# Matching an antibody to a mixed helical surface

A binder that covers a charged side chain strips away some of its water and must offer a partner in return, whereas a nonpolar side chain calls for close packing. The largely helical site on this TonB C-terminal domain-containing protein from Pasteurella posed both problems, with acidic, basic and hydrophobic residues close together. All structures and changes in binding described here came from computation, not experiment.

Target sequence: MKPLKLLFCLLLTSCTIKETAYSPIKDNHSPPIYSGCEQYGKEQLKRCFQTKISQHIYKYSDTLKSYASDKEEPIKITVFFNIEKTGIVKITSVKPEIMKQDIVDILKRLPPIKPAMNNNKPVTAEFRLPIRIQFSK

Starting antibody Fv: VH: EVQLVESGGGLVQPDGSLRLSCAVSGYTKKDGNALNWIRQAPGKGLEWVASVRYGGSIRYNPSVKGRITISRDDSKNTFYLQMNSLRAEDTAVYYCARENLKLRPRPFDVWGQGTLVTVSS VL: DIQLTQSPSSLSASVGDRVTITCRASQSISFYGVSFLNWYQQKPGKAPKLLIYAASKLQSGVPSRFSGSGSGTDFTLTISSLQPEDFATYYCQQSYSTPRTFGQGTKVEIK

Predicted complex (target, then binder):
Amino acid sequence: MKPLKLLFCLLLTSCTIKETAYSPIKDNHSPPIYSGCEQYGKEQLKRCFQTKISQHIYKYSDTLKSYASDKEEPIKITVFFNIEKTGIVKITSVKPEIMKQDIVDILKRLPPIKPAMNNNKPVTAEFRLPIRIQFSK
Amino acid sequence: EVQLVESGGGLVQPDGSLRLSCAVSGYTKKDGNALNWIRQAPGKGLEWVASVRYGGSIRYNPSVKGRITISRDDSKNTFYLQMNSLRAEDTAVYYCARENLKLRPRPFDVWGQGTLVTVSS
Amino acid sequence: DIQLTQSPSSLSASVGDRVTITCRASQSISFYGVSFLNWYQQKPGKAPKLLIYAASKLQSGVPSRFSGSGSGTDFTLTISSLQPEDFATYYCQQSYSTPRTFGQGTKVEIK
Repeated sequence: MKPLKLLFCLLLTSCTIKETAYSPIKDNHSPPIYSGCEQYGKEQLKRCFQTKISQHIYKYSDTLKSYASDKEEPIKITVFFNIEKTGIVKITSVKPEIMKQDIVDILKRLPPIKPAMNNNKPVTAEFRLPIRIQFSK
Repeated sequence: EVQLVESGGGLVQPDGSLRLSCAVSGYTKKDGNALNWIRQAPGKGLEWVASVRYGGSIRYNPSVKGRITISRDDSKNTFYLQMNSLRAEDTAVYYCARENLKLRPRPFDVWGQGTLVTVSS
Repeated sequence: DIQLTQSPSSLSASVGDRVTITCRASQSISFYGVSFLNWYQQKPGKAPKLLIYAASKLQSGVPSRFSGSGSGTDFTLTISSLQPEDFATYYCQQSYSTPRTFGQGTKVEIK
């Protein structure tokens, strides 16, 4: 089988993360912080977070090769997950569902993430992560 | 070659407990393998019971949730199925099977010969 | 849960007959052109043996008289010329979702 190249959020606007658990009080609001992203401001934190999650998925993506199409068509999935108040990542859904167990297994290897904060209190944040898996020759 | 050998079956009373073993040879603890338990009641079809992936998740059939636990001993290359609160409907031959996560569409391509569990009537 | 329904539940046939077994899934089990449907043969007192994977691909060591077809929800296993060693029970199985599920089986007997 040829080496798998994963194109996570490589194409600009196809990668979005939705944060719907935030309070409307923006002055005391912070996004989740993945280890190694602590030095960035809010906008760069979101990008850093997306990059770290994509790198993690790529690192543990060996079993995803079994979904490779003979047509070399990229596989498109969308992962819906929460970062809980505790920092634990919880997958809420994966579309299409066939890949859910694989994505759960990959993301279970994440350490706890610093949760989103509102008024110095941790809050659950919701995310939508589109992923494109590109196979190479 | 991969080989799977089940053991630990036998006669057990209702509400009793039993631990089945699946000894594995020929496959390593690498990603890309999952061990599954599949059972077959006498004269009946096949029912998937549970799975565990190397370095990954455990999944159970809802029909057995709360009564069955998978564990493993990596030093012995052995997987276990702990069954509690056994009932007559748990009487079956229990197979372990390798799920090849790298072969699309992830079939059960290697099976053990099974071990019989009889919950007394 | 994805339910698989096989037809017929049993059949009687003679050596040399062409045998056809169907399997219907309660929802599509195809993904990017690949069907997550497998076929197993089980002889009395023995473990199941993989015959066909991905609906139509023959497992190594399986005779060419076995073939599979179908996509989406409807699948067929065919034995082109039945042999004495083919009298067994046949199961379809989906690997699309958890729990993995099997058809109820089709018993092929000597007429």

Numbering runs sequentially along each chain, not by an antibody scheme. Each candidate was compared with the parent, the best design up to that point.

## Heavy-chain Thr28Ser + light-chain Tyr32Asn

Heavy-chain Thr28 had no lasting target contact, while light-chain Tyr32 lay against target Glu73 and Ile75 and hydrogen-bonded to the Lys76 backbone. The candidate was predicted to bind more tightly and became the parent. Asn32 hydrogen-bonded to the target's Tyr67 backbone and rested on Ser69. Since Ser28 remained uninvolved, the short amide was the likelier contributor.

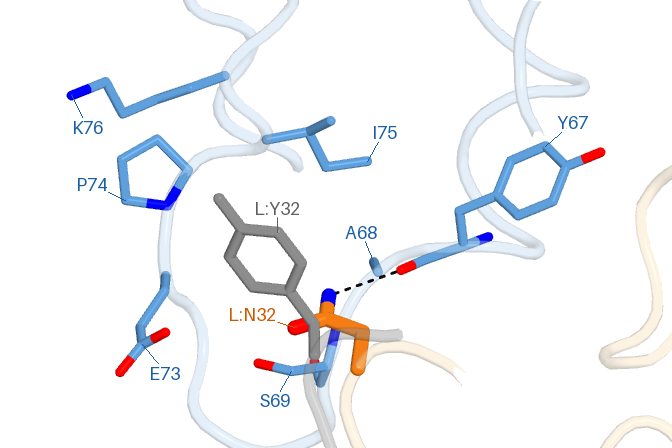
Light-chain Tyr32Asn is shown near target Tyr67, Ser69, Glu73 and Ile75, with the old side chain gray, the new one orange and target residues blue. In every panel, a dashed line is a polar contact in that particular model; the text counts only contacts that most of the models share.

## Heavy-chain Lys102Tyr + light-chain Tyr96Phe

Heavy-chain Lys102 formed a salt bridge with target Asp62, and light-chain Tyr96 leaned on target Ile98. Predicted binding was essentially unchanged, so the parent stayed. Tyr102 packed against target Asp62 and Thr63, perhaps offsetting the lost ion pair, and Phe96 still met Ile98.

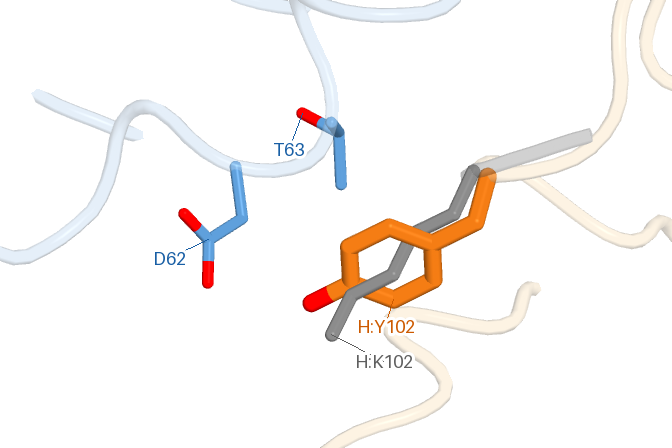
Heavy-chain Lys102Tyr is shown beside target Asp62 and Thr63.

## Heavy-chain Gly32Tyr + Ser57Thr + Leu103Arg

Gly32 and Leu103 only grazed target Thr63 and Ser66, respectively; Ser57 hydrogen-bonded to target Gln101 and Asp105. These swaps were predicted to boost binding and were carried forward. Thr57 kept the hydrogen bonds and added packing against target Asp105 and Lys108, while Tyr32 and Arg103 stayed marginal. Threonine's extra methyl may have helped, though it was not tested alone.

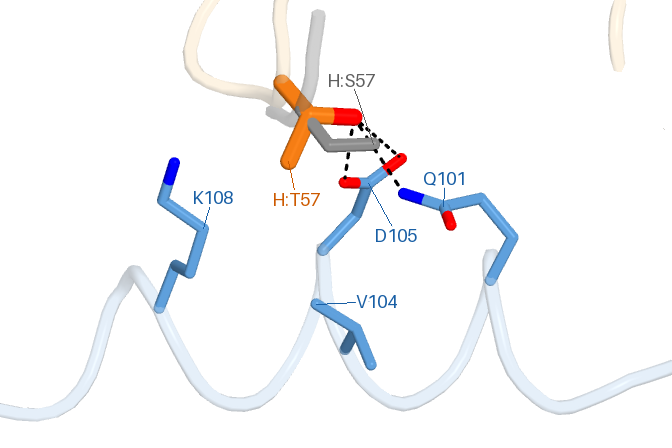
Heavy-chain Ser57Thr is shown with target Gln101, Asp105 and Lys108.

## Heavy-chain Arg53Lys + Arg104Glu

Arg53 formed salt bridges with target Asp102 and Asp105. Arg104 paired with target Asp70 and hydrogen-bonded to the Ala68 backbone. The candidate was predicted to bind far more weakly and was dropped. Lys53 bridged only to Asp105, and Glu104 lost the backbone bond and set a negative charge near Asp70. Repulsion and the loss of arginine's broad guanidinium group probably both mattered.

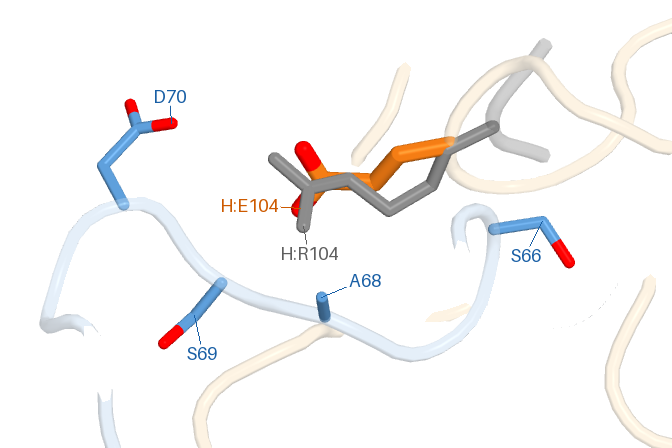
Heavy-chain Arg104Glu is shown with target Ser66, Ala68 and Asp70.

## Heavy-chain Arg53Lys + Thr57His + Arg103Tyr

Arg53 and Thr57 shared target Asp105, with Arg53 also reaching Asp102 and Thr57 reaching Gln101 and Lys108; Arg103 skimmed target Ser66. Together the swaps were predicted to diminish binding sharply. No reliable pose emerged, so the new contacts were unknown, but disruption around Asp105 was a plausible cause.

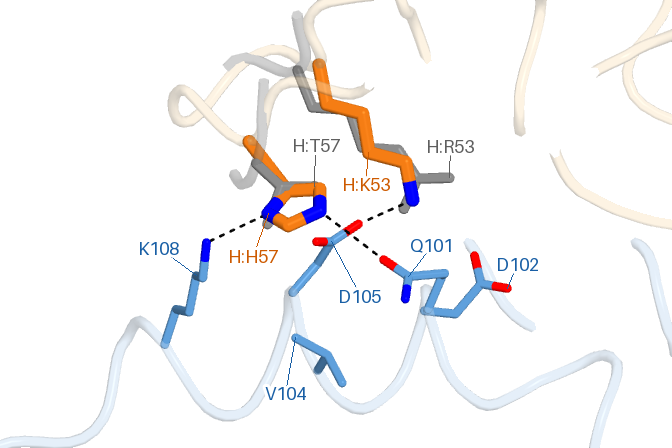
Heavy-chain Arg53Lys and Thr57His are shown near target Gln101, Asp102, Asp105 and Lys108.

## Heavy-chain Arg53Phe + light-chain Asn32Leu + Tyr96Trp

Heavy-chain Arg53 paired with target Asp102 and Asp105, light-chain Asn32 bonded to the target's Tyr67 backbone, and light-chain Tyr96 contacted target Ile98. Much weaker binding was predicted, and the complex could not be modelled with confidence. Neither phenylalanine nor leucine has a side chain capable of those polar interactions, which may explain the loss.

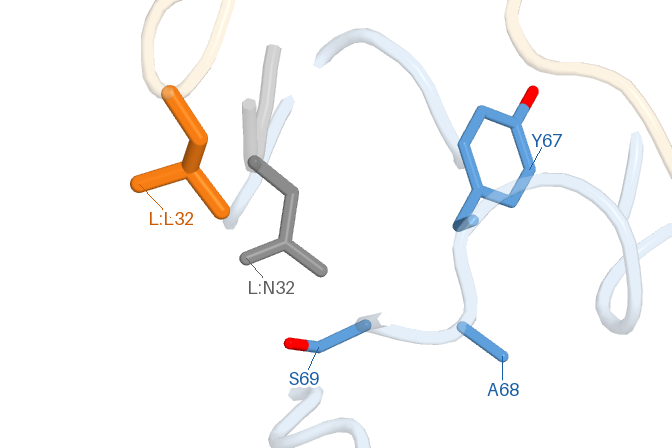
Light-chain Asn32Leu is shown beside target Tyr67, Ala68 and Ser69.

## Heavy-chain Tyr32Trp + light-chain Phe31Gly

Heavy-chain Tyr32 brushed target Thr63, whereas light-chain Phe31 nestled among target Tyr67, Pro96, Ile98 and Met99. This pair was predicted to diminish binding greatly, leaving the pose uncertain. Glycine presumably left that hydrophobic patch uncovered, although the bulky tryptophan could also have contributed.

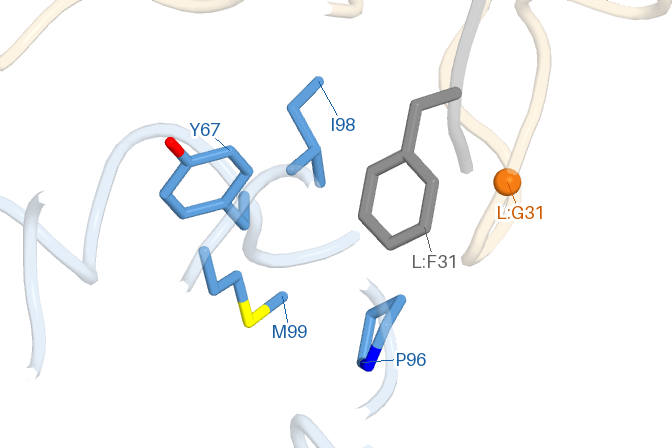
Light-chain Phe31Gly is shown with target Tyr67, Pro96, Ile98 and Met99.

## Heavy-chain Tyr32Gly + light-chain Val34Pro + Phe36Tyr

Heavy-chain Tyr32 and light-chain Val34 made glancing contact with target Thr63 and Ala68, respectively; light-chain Phe36 packed against target Tyr67 and Ile98. The candidate was predicted to bind more weakly. Tyr36 preserved that packing, Gly32 stayed marginal and Pro34 lost touch with the target. These small differences did not clearly explain the outcome.

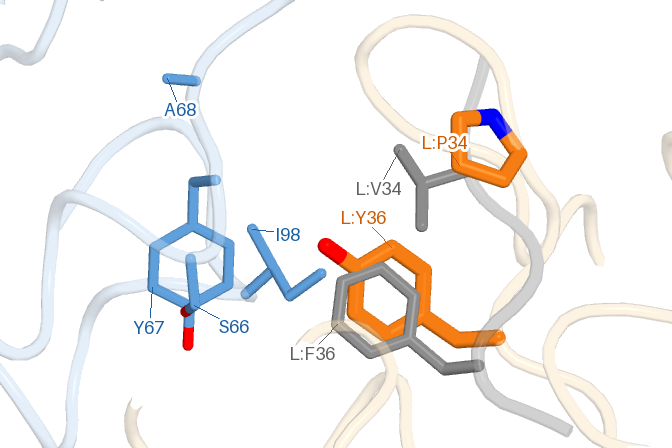
Light-chain Val34Pro and Phe36Tyr are shown near target Tyr67, Ala68 and Ile98.

## Heavy-chain Gly56Arg + Arg106Asn

Gly56 sat at the fringe of target Asp105. Arg106 paired with target Asp102 and hydrogen-bonded to Ser66, Tyr67 and the Thr63 backbone. Predicted binding fell steeply, with no trustworthy pose. Asparagine was probably too short to sustain this network and had no charge to offer, while Arg56 may have added crowding.

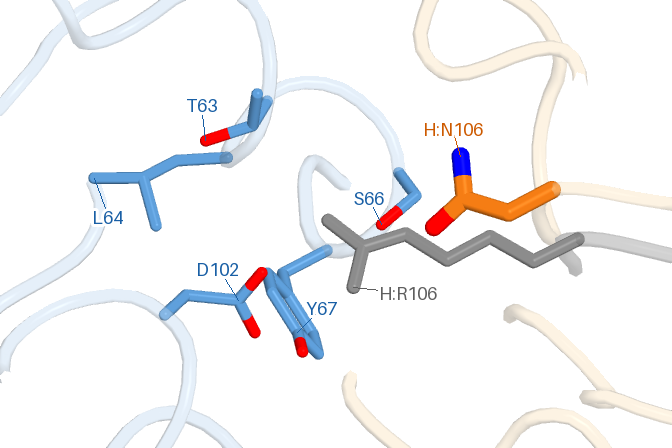
Heavy-chain Arg106Asn is shown among target Thr63, Ser66, Tyr67 and Asp102.

## Heavy-chain Asp31Gln + light-chain Phe31Val + Phe36Ile

Heavy-chain Asp31 formed a salt bridge with target Arg109, and the light-chain phenylalanines covered the patch around target Tyr67 and Ile98. The candidate was predicted to bind much more weakly and could not be placed reliably. Smaller branched side chains may have been poor substitutes for flat rings, but the ion pair was removed too.

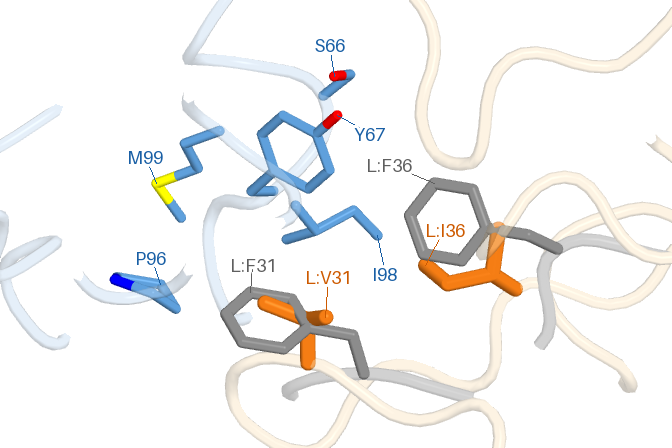
Light-chain Phe31Val and Phe36Ile are shown with target Tyr67, Pro96, Ile98 and Met99.

## Heavy-chain Asp31Tyr + Lys102Glu + light-chain Phe36Ser

Heavy-chain Asp31 paired with target Arg109, heavy-chain Lys102 now simply rested on target Asp62, and light-chain Phe36 met target Tyr67 and Ile98. The combination was predicted to diminish binding. Tyr31, Glu102 and Ser36 only grazed target Thr63, Ser66 and Ile98, respectively. Lost packing and charge pairing apparently outweighed new backbone hydrogen bonds elsewhere.

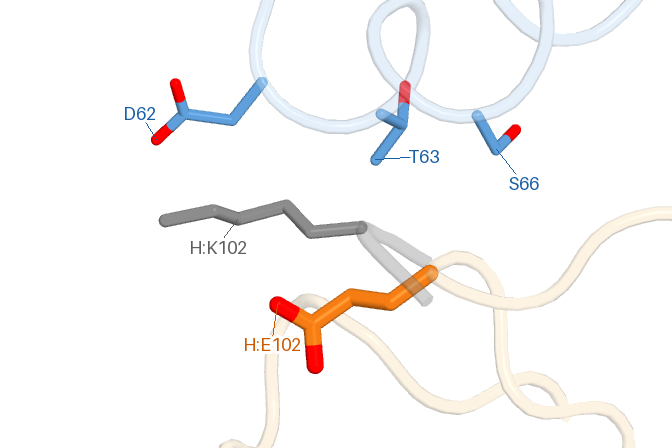
Heavy-chain Lys102Glu is shown near target Asp62, Thr63 and Ser66.

## Heavy-chain Leu35His + Gly55Val + Lys102Thr

Leu35 had no stable target contact, Gly55 just reached target Arg109, and Lys102 lay on target Asp62. Tighter binding was predicted, making this the new parent. Val55 packed against target Asp105, Lys108 and Arg109, though heavy-chain Thr57 gave up its packing there. Thr102 settled against target Asp62 and Thr63, and His35 stayed uninvolved. Even charged residues have carbon stems, and covering them with compact side chains may have helped.

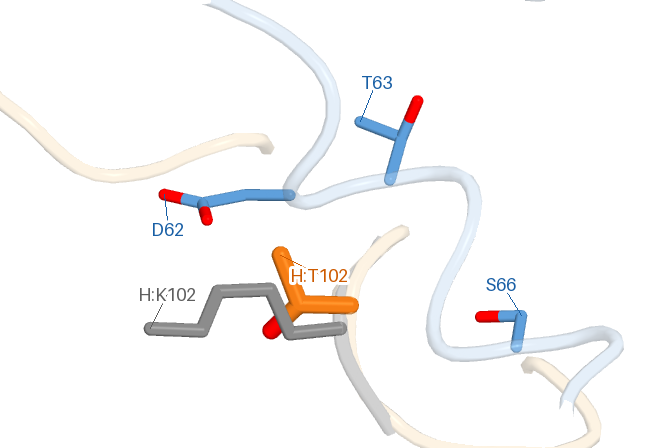
Heavy-chain Lys102Thr is shown with target Asp62, Thr63 and Ser66.

## Heavy-chain Ile58Lys + Glu99Gln + light-chain Arg100Trp

None of the original residues contacted the target consistently. The candidate was predicted to bind about as tightly as the parent, which was retained. The replacements also made no lasting contact, probably explaining why changes in charge mattered so little.

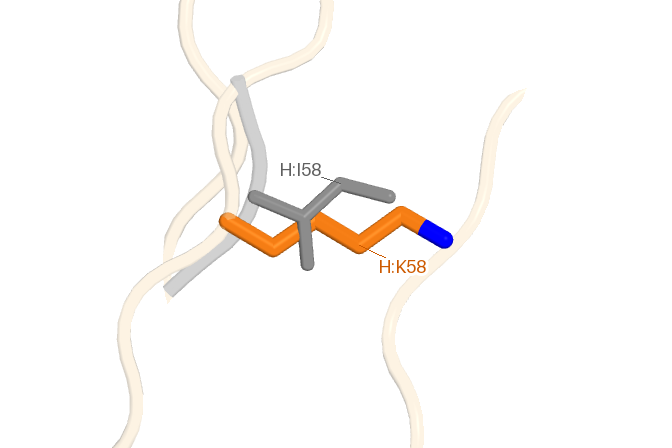
Heavy-chain Ile58Lys is shown, with no target residue near enough to draw.

## Heavy-chain Tyr54Glu + Leu101Tyr + light-chain Tyr96Phe

Heavy-chain Tyr54 packed against target Thr63 and Asp105. Heavy-chain Leu101 touched target Thr63 and made a backbone hydrogen bond with Ser66, while light-chain Tyr96 met target Ile98. The swaps were predicted to diminish binding. Tyr101 and Phe96 kept their predecessors' contacts, but Glu54 disengaged and heavy-chain Arg53 lost its bridge to target Asp102. Losing the ring at heavy-chain position 54 was therefore the leading suspect.

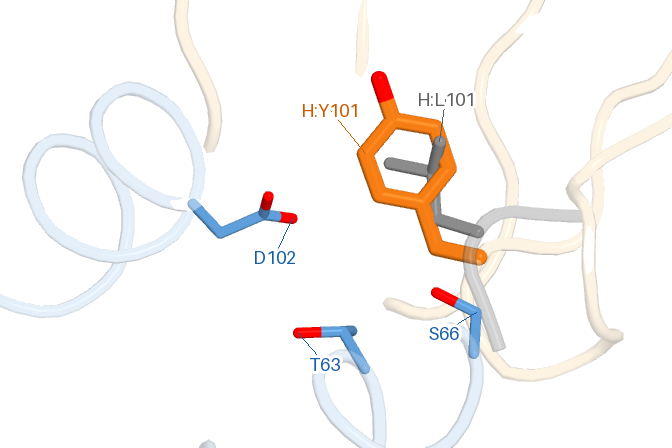
Heavy-chain Leu101Tyr is shown with target Thr63, Ser66 and Asp102.

## Heavy-chain Tyr54Arg + Thr102Ser + Arg103His

Tyr54 lay against target Thr63 and Asp105, Thr102 against target Asp62 and Thr63, and Arg103 at the edge of target Ser66. This candidate was predicted to bind more weakly. His103 gained a backbone hydrogen bond with Ser66, but Arg54 disengaged and Ser102 made only faint contacts. Neither charge had held position 54 against the target, suggesting that tyrosine's packing was what counted.

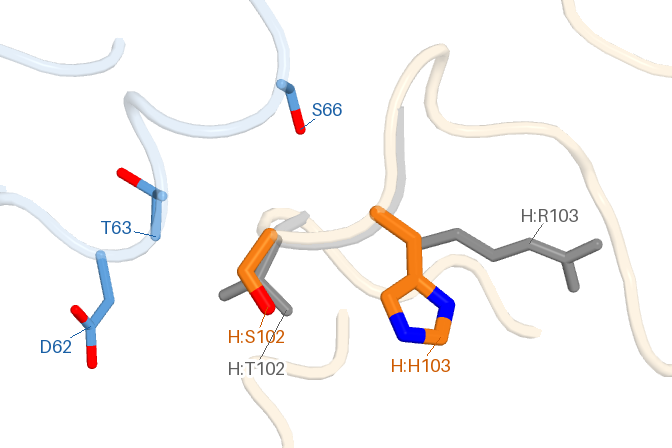
Heavy-chain Thr102Ser and Arg103His are shown near target Asp62, Thr63 and Ser66.

## The resulting design

The best design carried heavy-chain Thr28Ser + Gly32Tyr + Leu35His + Gly55Val + Ser57Thr + Lys102Thr + Leu103Arg and light-chain Tyr32Asn. It was predicted to bind far more tightly than the starting antibody, with a confidently modelled interface.

Its sequence: VH: EVQLVESGGGLVQPDGSLRLSCAVSGYSKKDYNAHNWIRQAPGKGLEWVASVRYVGTIRYNPSVKGRITISRDDSKNTFYLQMNSLRAEDTAVYYCARENLTRRPRPFDVWGQGTLVTVSS VL: DIQLTQSPSSLSASVGDRVTITCRASQSISFNGVSFLNWYQQKPGKAPKLLIYAASKLQSGVPSRFSGSGSGTDFTLTISSLQPEDFATYYCQQSYSTPRTFGQGTKVEIK

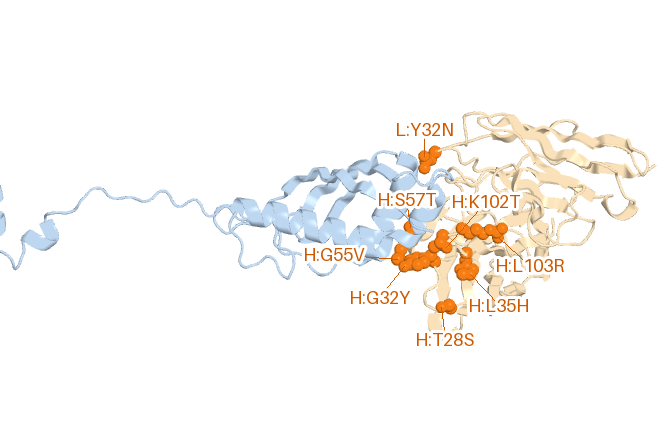
The final complex is shown with the target pale blue, the binder pale orange and side chains that differ from the start as orange spheres.

## What the target wants from a binder

Because swaps came in groups, preferences at individual positions remain inferences. The predictions favor arginines at heavy-chain 53, 104 and 106, facing target Asp70, Asp102 and Asp105. They also favor phenylalanines at light-chain 31 and 36 over the patch formed by target Tyr67, Pro96, Ile98 and Met99, with tyrosine or phenylalanine at light-chain 96 beside Ile98.

Around these anchors, they favor heavy-chain Tyr54 and compact Val55 and Thr102 for packing, along with heavy-chain Thr57 and light-chain Asn32 for hydrogen bonding. They argue against replacing the anchoring arginines, shrinking the light-chain rings, putting a charge at heavy-chain 54, or placing a carboxylate beside target Asp70.